Client: The target is a CENP-V/GFA domain-containing protein from Alphaproteobacteria. Its site spans several strands and their neighbouring loops, and the design is a 70-residue minibinder.

Target sequence: MALRSLWVIVEGEFITRIITMDLTGGCACAAIRYQISVAGGEVADYCHCRQCQLVSGAPVSAWVQVKPERFRLTRGVAKAYQSSADATRWFCETCGSQLYMTDAAAKSVGVTLATLDLPYIMPPTVHGWYSERIDWFTLADDLPRYLHSPPYDE

Starting binder: SNWLSPKTVRRKMEKARRIVRAVREGKPVPRPDLEAAFMFLLKTLVREEDEDLKAEIVELIEVIGEKLAE

Predicted structure:
């Protein structure tokens, strides 16, 4: 289902429409699959933080933040790594793929862009945690670089 | 915010219009082009304030979405 309605009261009637796109993804071995529903206001970012570097072994990770109700597993169960008091990183214990992160304080689910079936579909628009960037790694875009967390609105 | 320039939005809107025209005429459109256009239109819709353009965007989304569902 690509369309979803949200009710807004106008003169005693609810008339509004929110359109979503369902995006699917999963781990390298296909043991774990997931789905997200995006409405278009979600923010995709690069994260340069040290925790992302250690967990992935890559100099940067790329994410999209969605509300928890817009994320679901469709196959399998991911393994948990509690990376801080409020943050848990979820991965496939069979193949090691990092799939999503839950953050109780932010009430969000961050999904790894590269594990989407369409990895090109939501390019990042900002860089977060640029203060922790590995200095030999530089991307040549003009996107805003935030020393710490970027704004996840709009 | 960090949204596309008005010139870029206009260019991508024209591409989306061409894609929808091709779909309506029964011409083949590569699936990645349909997917990219759908996502661009969705992102534009949530940021656009012009009601006439929003209505057009919804129409384009519906055509592309139906094609993607086949």
């Amino acid at each position: 289902m690509a369309l979803r309605s949200l009710w807004v009261i106008v003169e005693g009637e609810f008339i509004t429409r929110i359109i979503t796109m369902d995006l699917t993804g999963g781990c390298a071995c296909a043991a774990i699959r997931y789905q997200i529903s995006v409405a278009g206001g979600e923010v995709a970012d690069y994260c340069h933080c040290r925790q992302c570097q250690l967990v992935s072994g890559a100099p940067v990770s790329a994410w999209v933040q969605v509300k928890p109700e817009r994320f679901r597993l469709t196959r399998g169960v991911a393994k948990a790594y509690q990376s801080s008091a409020d943050a848990t990183r979820w991965f496939c214990e069979t193949c090691g793929s990092q799939l999503y992160m839950t953050d109780a304080a932010a009430k969000s689910v961050g999904v790894t862009l590269a594990t989407l079936d369409l990895p090109y579909i939501m390019p990042p628009t900002v860089h977060g945690w640029y203060s922790e960037r590995i200095d030999w790694f530089t991307l040549a875009d003009d996107l805003p670089r935030y020393l710490h967390s970027p704004p996840y609105d709009e | 915010s960090n949204w596309l320039s008005p010139k870029t939005v206009r260019r991508k809107m024209e591409k989306a219009r061409r894609i929808v025209r091709a779909v309506r005429e029964g011409k083949p459109v590569p699936r990645p082009d349909l997917e990219a256009a759908f996502m661009f239109l969705l992102k534009t819709l949530v940021r656009e304030e012009d009601e006439d353009l929003k209505a057009e965007i919804v129409e384009l989304i519906e055509v592309i979405g139906e094609k993607l569902a086949e």

Consultant: All structures and binding outcomes here are computed predictions, not measurements. Each candidate is built on, and compared with, the current lead, the best design so far.

Client: Would a candidate with the substitution E35->L bind the target better or worse than the starting design?

Consultant: Worse, by prediction. E35, in the binder's helix 2, rests against target M21 and L118. Leucine might seem to suit those greasy neighbours, but it yields no reliable pose, so the contacts leave the loss unexplained.

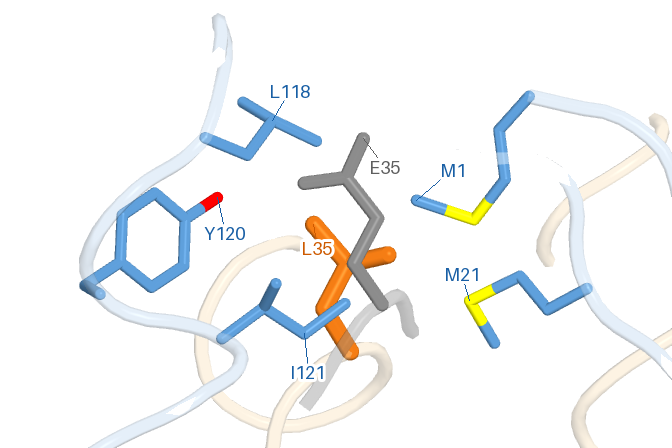
E35->L near target M21, L118 and Y120, with the old side chain gray, the new one orange and target residues blue. Here and below, any dashes link polar atoms that lie close in one sampled model; a bond that most other predictions lack is treated as absent in the text.

Client: Is M39->T with R47->F likely to hurt the interaction?

Consultant: Yes, it is predicted to hurt badly. In helix 2, M39 nestles among target M21, L23, V38, I121 and M122, while binder R47 hydrogen-bonds to the target's G40 backbone. Threonine probably underfills that patch, and phenylalanine's side chain cannot make that bond. Either could explain the uncertain docking.

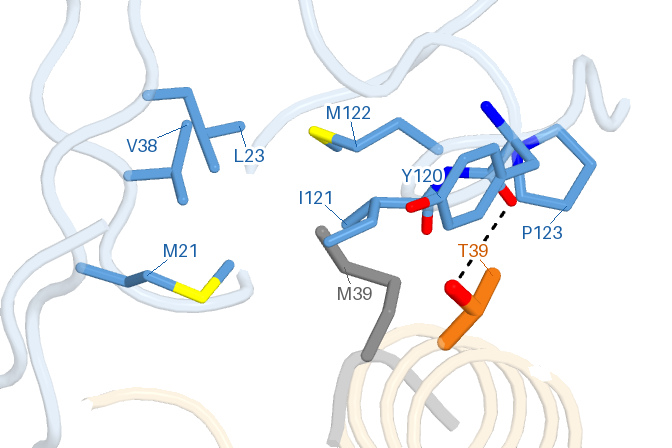
M39->T among target M21, L23, V38, I121 and M122.

Client: Your verdict on M39->V with V58->R: tighter, looser or the same?

Consultant: Far looser in the model, with no dependable pose. Valine lacks methionine's reach, and arginine puts a charge where helix 3 meets target I19. Their effects cannot be separated.

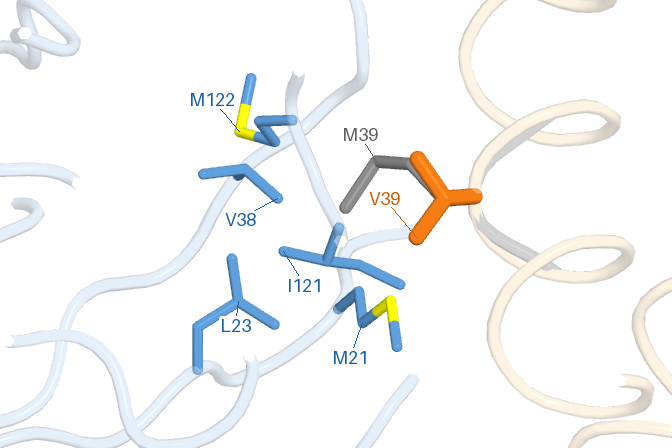
M39->V, overlaid on the earlier pose, near target M21, V38 and M122.

Client: Can K43->N be regarded as beneficial?

Consultant: Yes, a benefit is predicted. In helix 2, lysine lies against target G40, whereas asparagine hydrogen-bonds to the target's G41 backbone. The pose shifts: binder S1 gains backbone bonds to target Y146 and E154, and binder N2 meets target V43. Binder L42 leaves target T20, and binder R47 loses its bond to target G40. The gain may reflect this whole rearrangement. This candidate becomes the current lead.

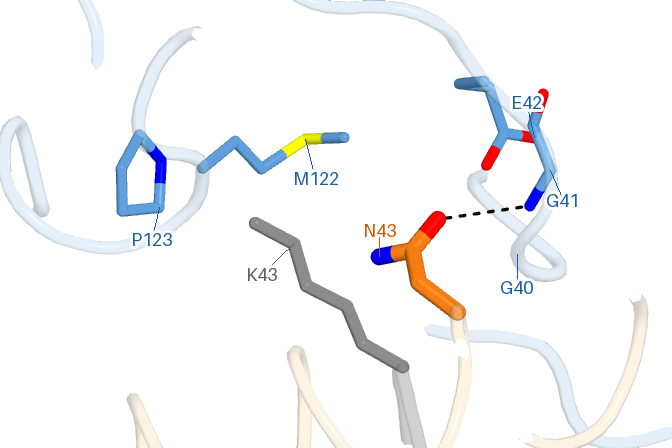
K43->N beside target G40, G41 and M122.

Client: Would N2->D bind better or worse than the current lead?

Consultant: Far worse, the model says, with no settled pose. N2, in the binder's opening loop, touches target V43, P151 and E154. Its backbone bonds to target T125 and E154, and its side chain to the P151 backbone. Aspartate cannot donate that last hydrogen bond, and E154 may repel it.

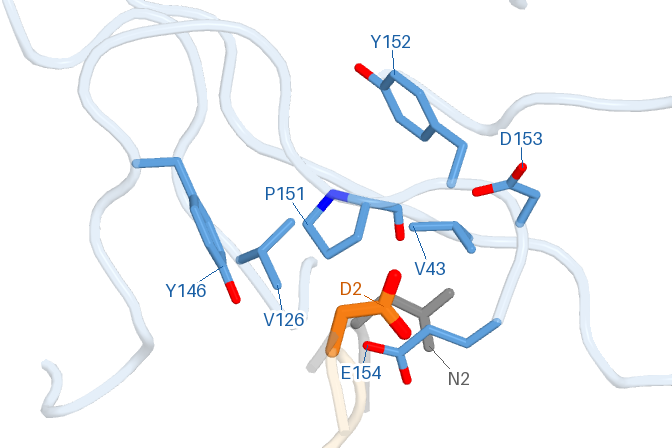
N2->D, overlaid on the earlier pose, near target V43, P151 and E154.

Client: Is E35->V with G65->V likely to do harm?

Consultant: Yes, severe harm is predicted, and placement becomes unreliable. Binder E35 now touches target M1 and hydrogen-bonds to target Y120, a bond valine cannot keep. Binder G65, in helix 3, grazes target L3, so added bulk might also interfere.

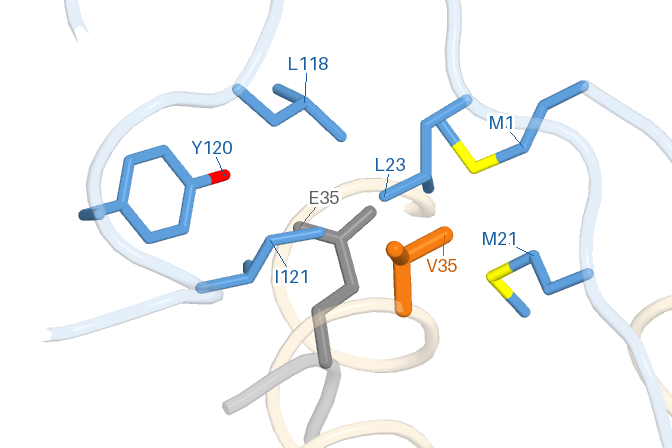
E35->V near target M1 and Y120.

Client: Tighter, looser or the same for V58->Q?

Consultant: About the same, as modelled. In this pose binder V58 only brushes target W7, and glutamine finds no lasting partner. Binder N2 loses its backbone bond to target E154 at no evident cost. The current lead stays.

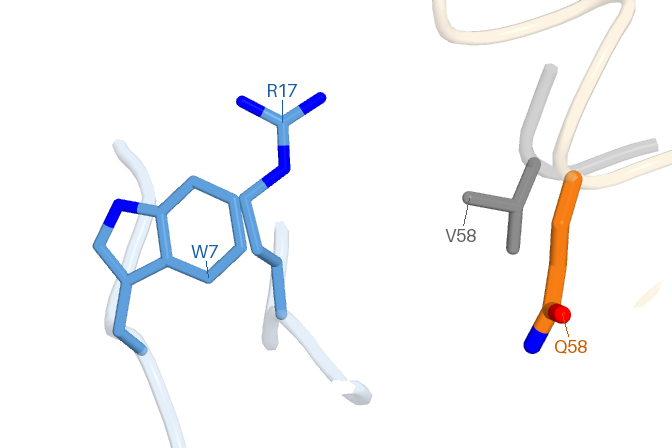
V58->Q near target W7 and R17.

Client: Does E35->Y with N43->T benefit engagement?

Consultant: No, it is predicted to be highly detrimental, leaving no credible pose. Both original side chains make hydrogen bonds, to target Y120 and G41 respectively. The replacements have hydroxyls, but perhaps an unsuitable reach, and neither can be blamed alone.

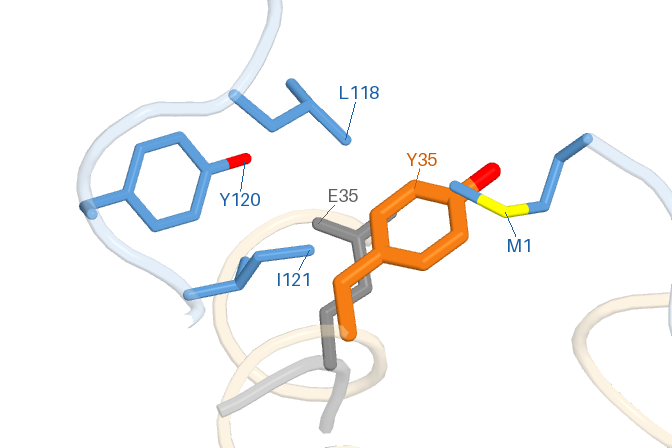
E35->Y near target M1, L118 and Y120.

Client: Would E35->W with L42->Y bind better or worse?

Consultant: Far worse, computationally, and the docking is unresolved. Binder L42, in helix 2, lies against target A39 and G40, where a ring may be too bulky. Tryptophan also removes the carboxylate that bonds to target Y120, so either could be responsible.

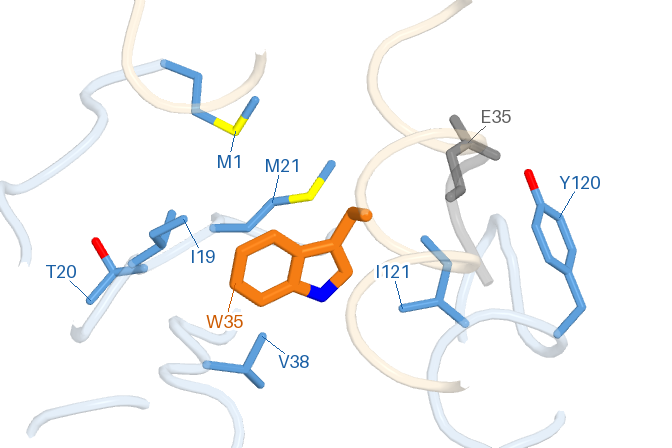
E35->W with target M1, M21 and Y120.

Client: Is E51->I likely to hurt?

Consultant: No, predicted binding stays about the same. E51, in helix 3, has no stable target contact, and isoleucine merely skims target F14, apparently too lightly to matter. It is not kept.

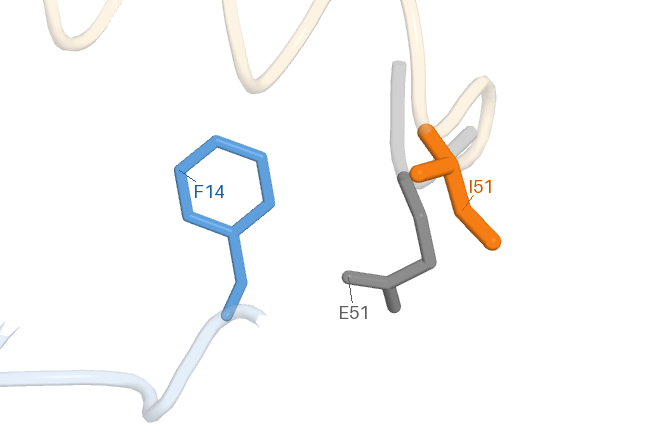
E51->I near target F14.

Client: What is the verdict on W3->R?

Consultant: Much looser, by prediction. W3, in the binder's opening loop, leans on target T125. Arginine gives no trustworthy pose, suggesting that a flexible, charged chain cannot replace the broad ring.

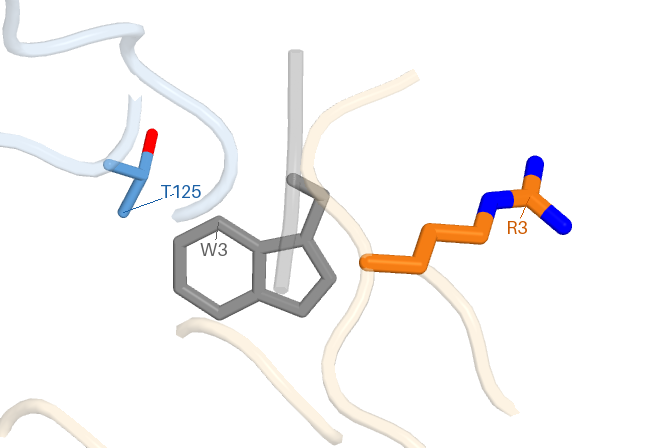
W3->R beside target T125.

Client: Can N2->R be counted as beneficial?

Consultant: No, the model finds it strongly detrimental and cannot place the binder reliably. A positive charge might seem to suit target E154, but aspartate and arginine both fail here. Asparagine's size and its bond to the target's P151 backbone probably matter more than charge attraction.

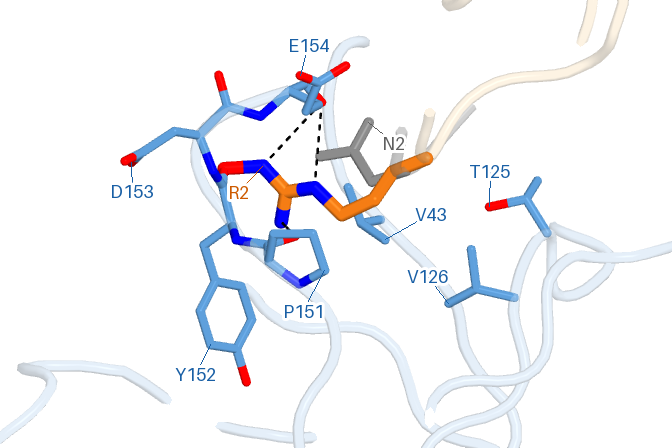
N2->R near target T125, P151 and E154.

Client: Better or worse with S1->N?

Consultant: Worse, as computed. The binder's first residue keeps its backbone bond to target Y146 but loses the one to target E154. The larger side chain may nudge the terminus out of position.

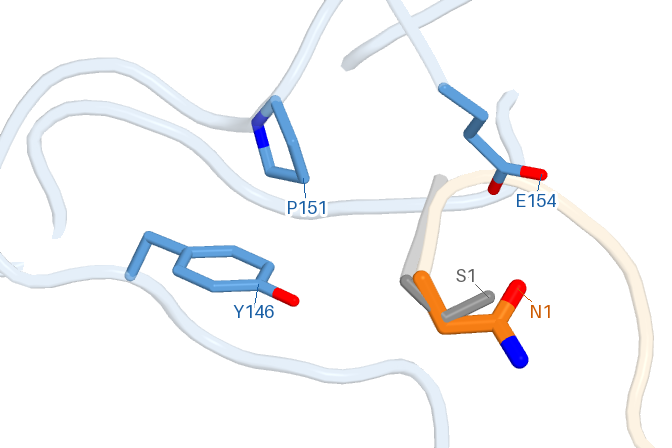
S1->N near target Y146, P151 and E154.

Client: Would P32->R with A36->I hurt the interaction?

Consultant: No, the pair is expected to help. Both sit in helix 2. Arginine contacts target Y120, as proline does. Alanine scarcely reaches target I121, whereas isoleucine settles against Y120. Fuller packing around that ring plausibly helps, though neither substitution is tested alone. Both enter the current lead.

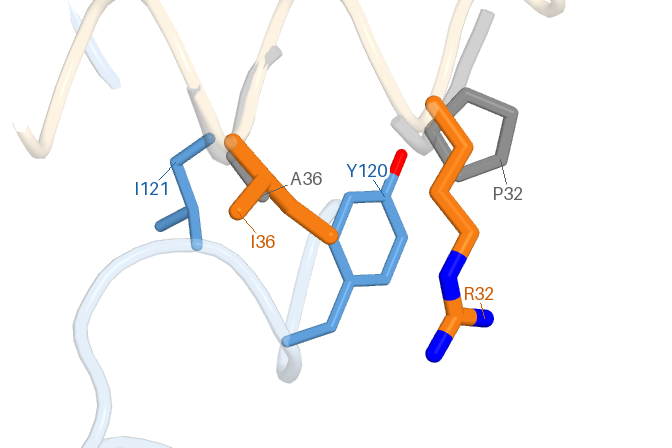
P32->R and A36->I beside target Y120 and I121.

Client: Is R31->K tighter, looser or the same?

Consultant: Essentially the same in the prediction. Neither side chain holds a target contact from this helix 2 position, and the charge is conserved. The current lead keeps R31.

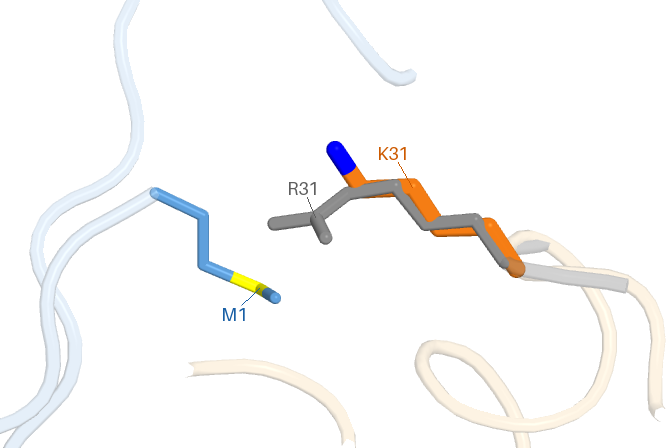
R31->K near target M1.

Client: Can N43->R be regarded as beneficial?

Consultant: Yes, the predicted benefit is large. Asparagine's bond to target G41 gives way to arginine lying along target G40 and M122 and hydrogen-bonding to the target's P123 backbone. Binder R47 also gains bonds to the backbone of target G40 and E42. Arginine seems to bridge two target loops, with more hydrogen-bond donors than lysine and more reach than asparagine. It is kept.

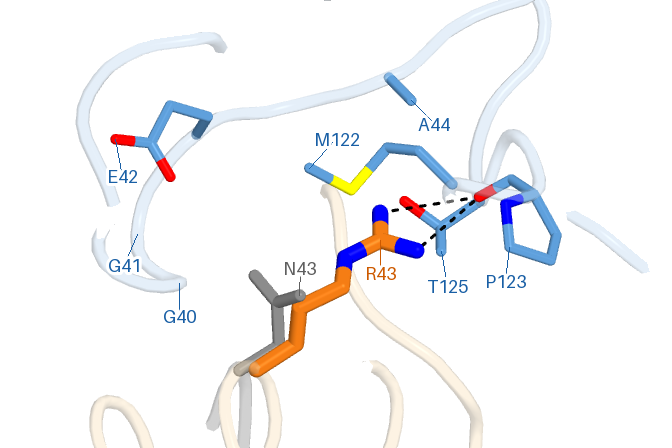
N43->R among target G40, G41, M122 and P123.

Client: Which design is best overall?

Consultant: That candidate, with a confidently modelled interface and far better predicted binding than the start. It carries P32->R, A36->I and, by way of asparagine, K43->R.

Final binder: SNWLSPKTVRRKMEKARRIVRAVREGKPVPRRDLEIAFMFLLRTLVREEDEDLKAEIVELIEVIGEKLAE

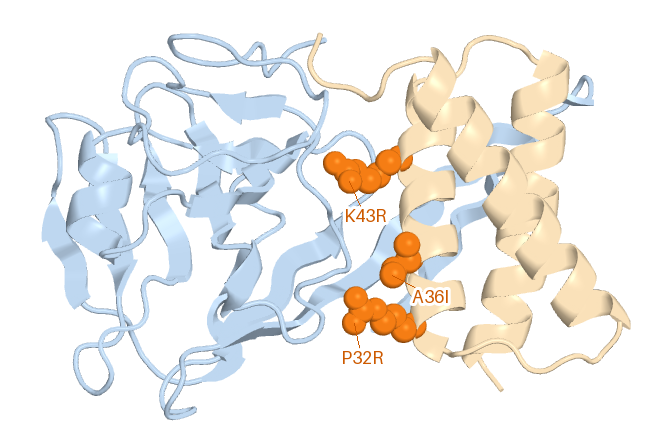
The final complex, with the target pale blue, the binder pale orange and side chains that differ from the start as orange spheres.

Client: So what does this target want from a binder?

Consultant: The predictions favor hydrophobic packing bordered by hydrogen bonds to the target's loop backbones. On helix 2, that means a long, nonpolar M39 for the patch around target M21 and M122, and arginines at binder positions 43 and 47 for the backbone of target P123 and G40 to E42. Around target Y120, they favor binder E35 as a hydrogen-bond partner, with R32 and I36 together supplying packing. In the binder's opening loop, they favor a small S1, a neutral amide at N2 and an aromatic W3.

They disfavor charged side chains at binder positions 2 and 3, and hydrophobic replacements for E35. Shortening M39 also looks risky, though that evidence comes only from paired substitutions. The changes at peripheral binder positions 31, 51 and 58, when made alone, offer no predicted gain.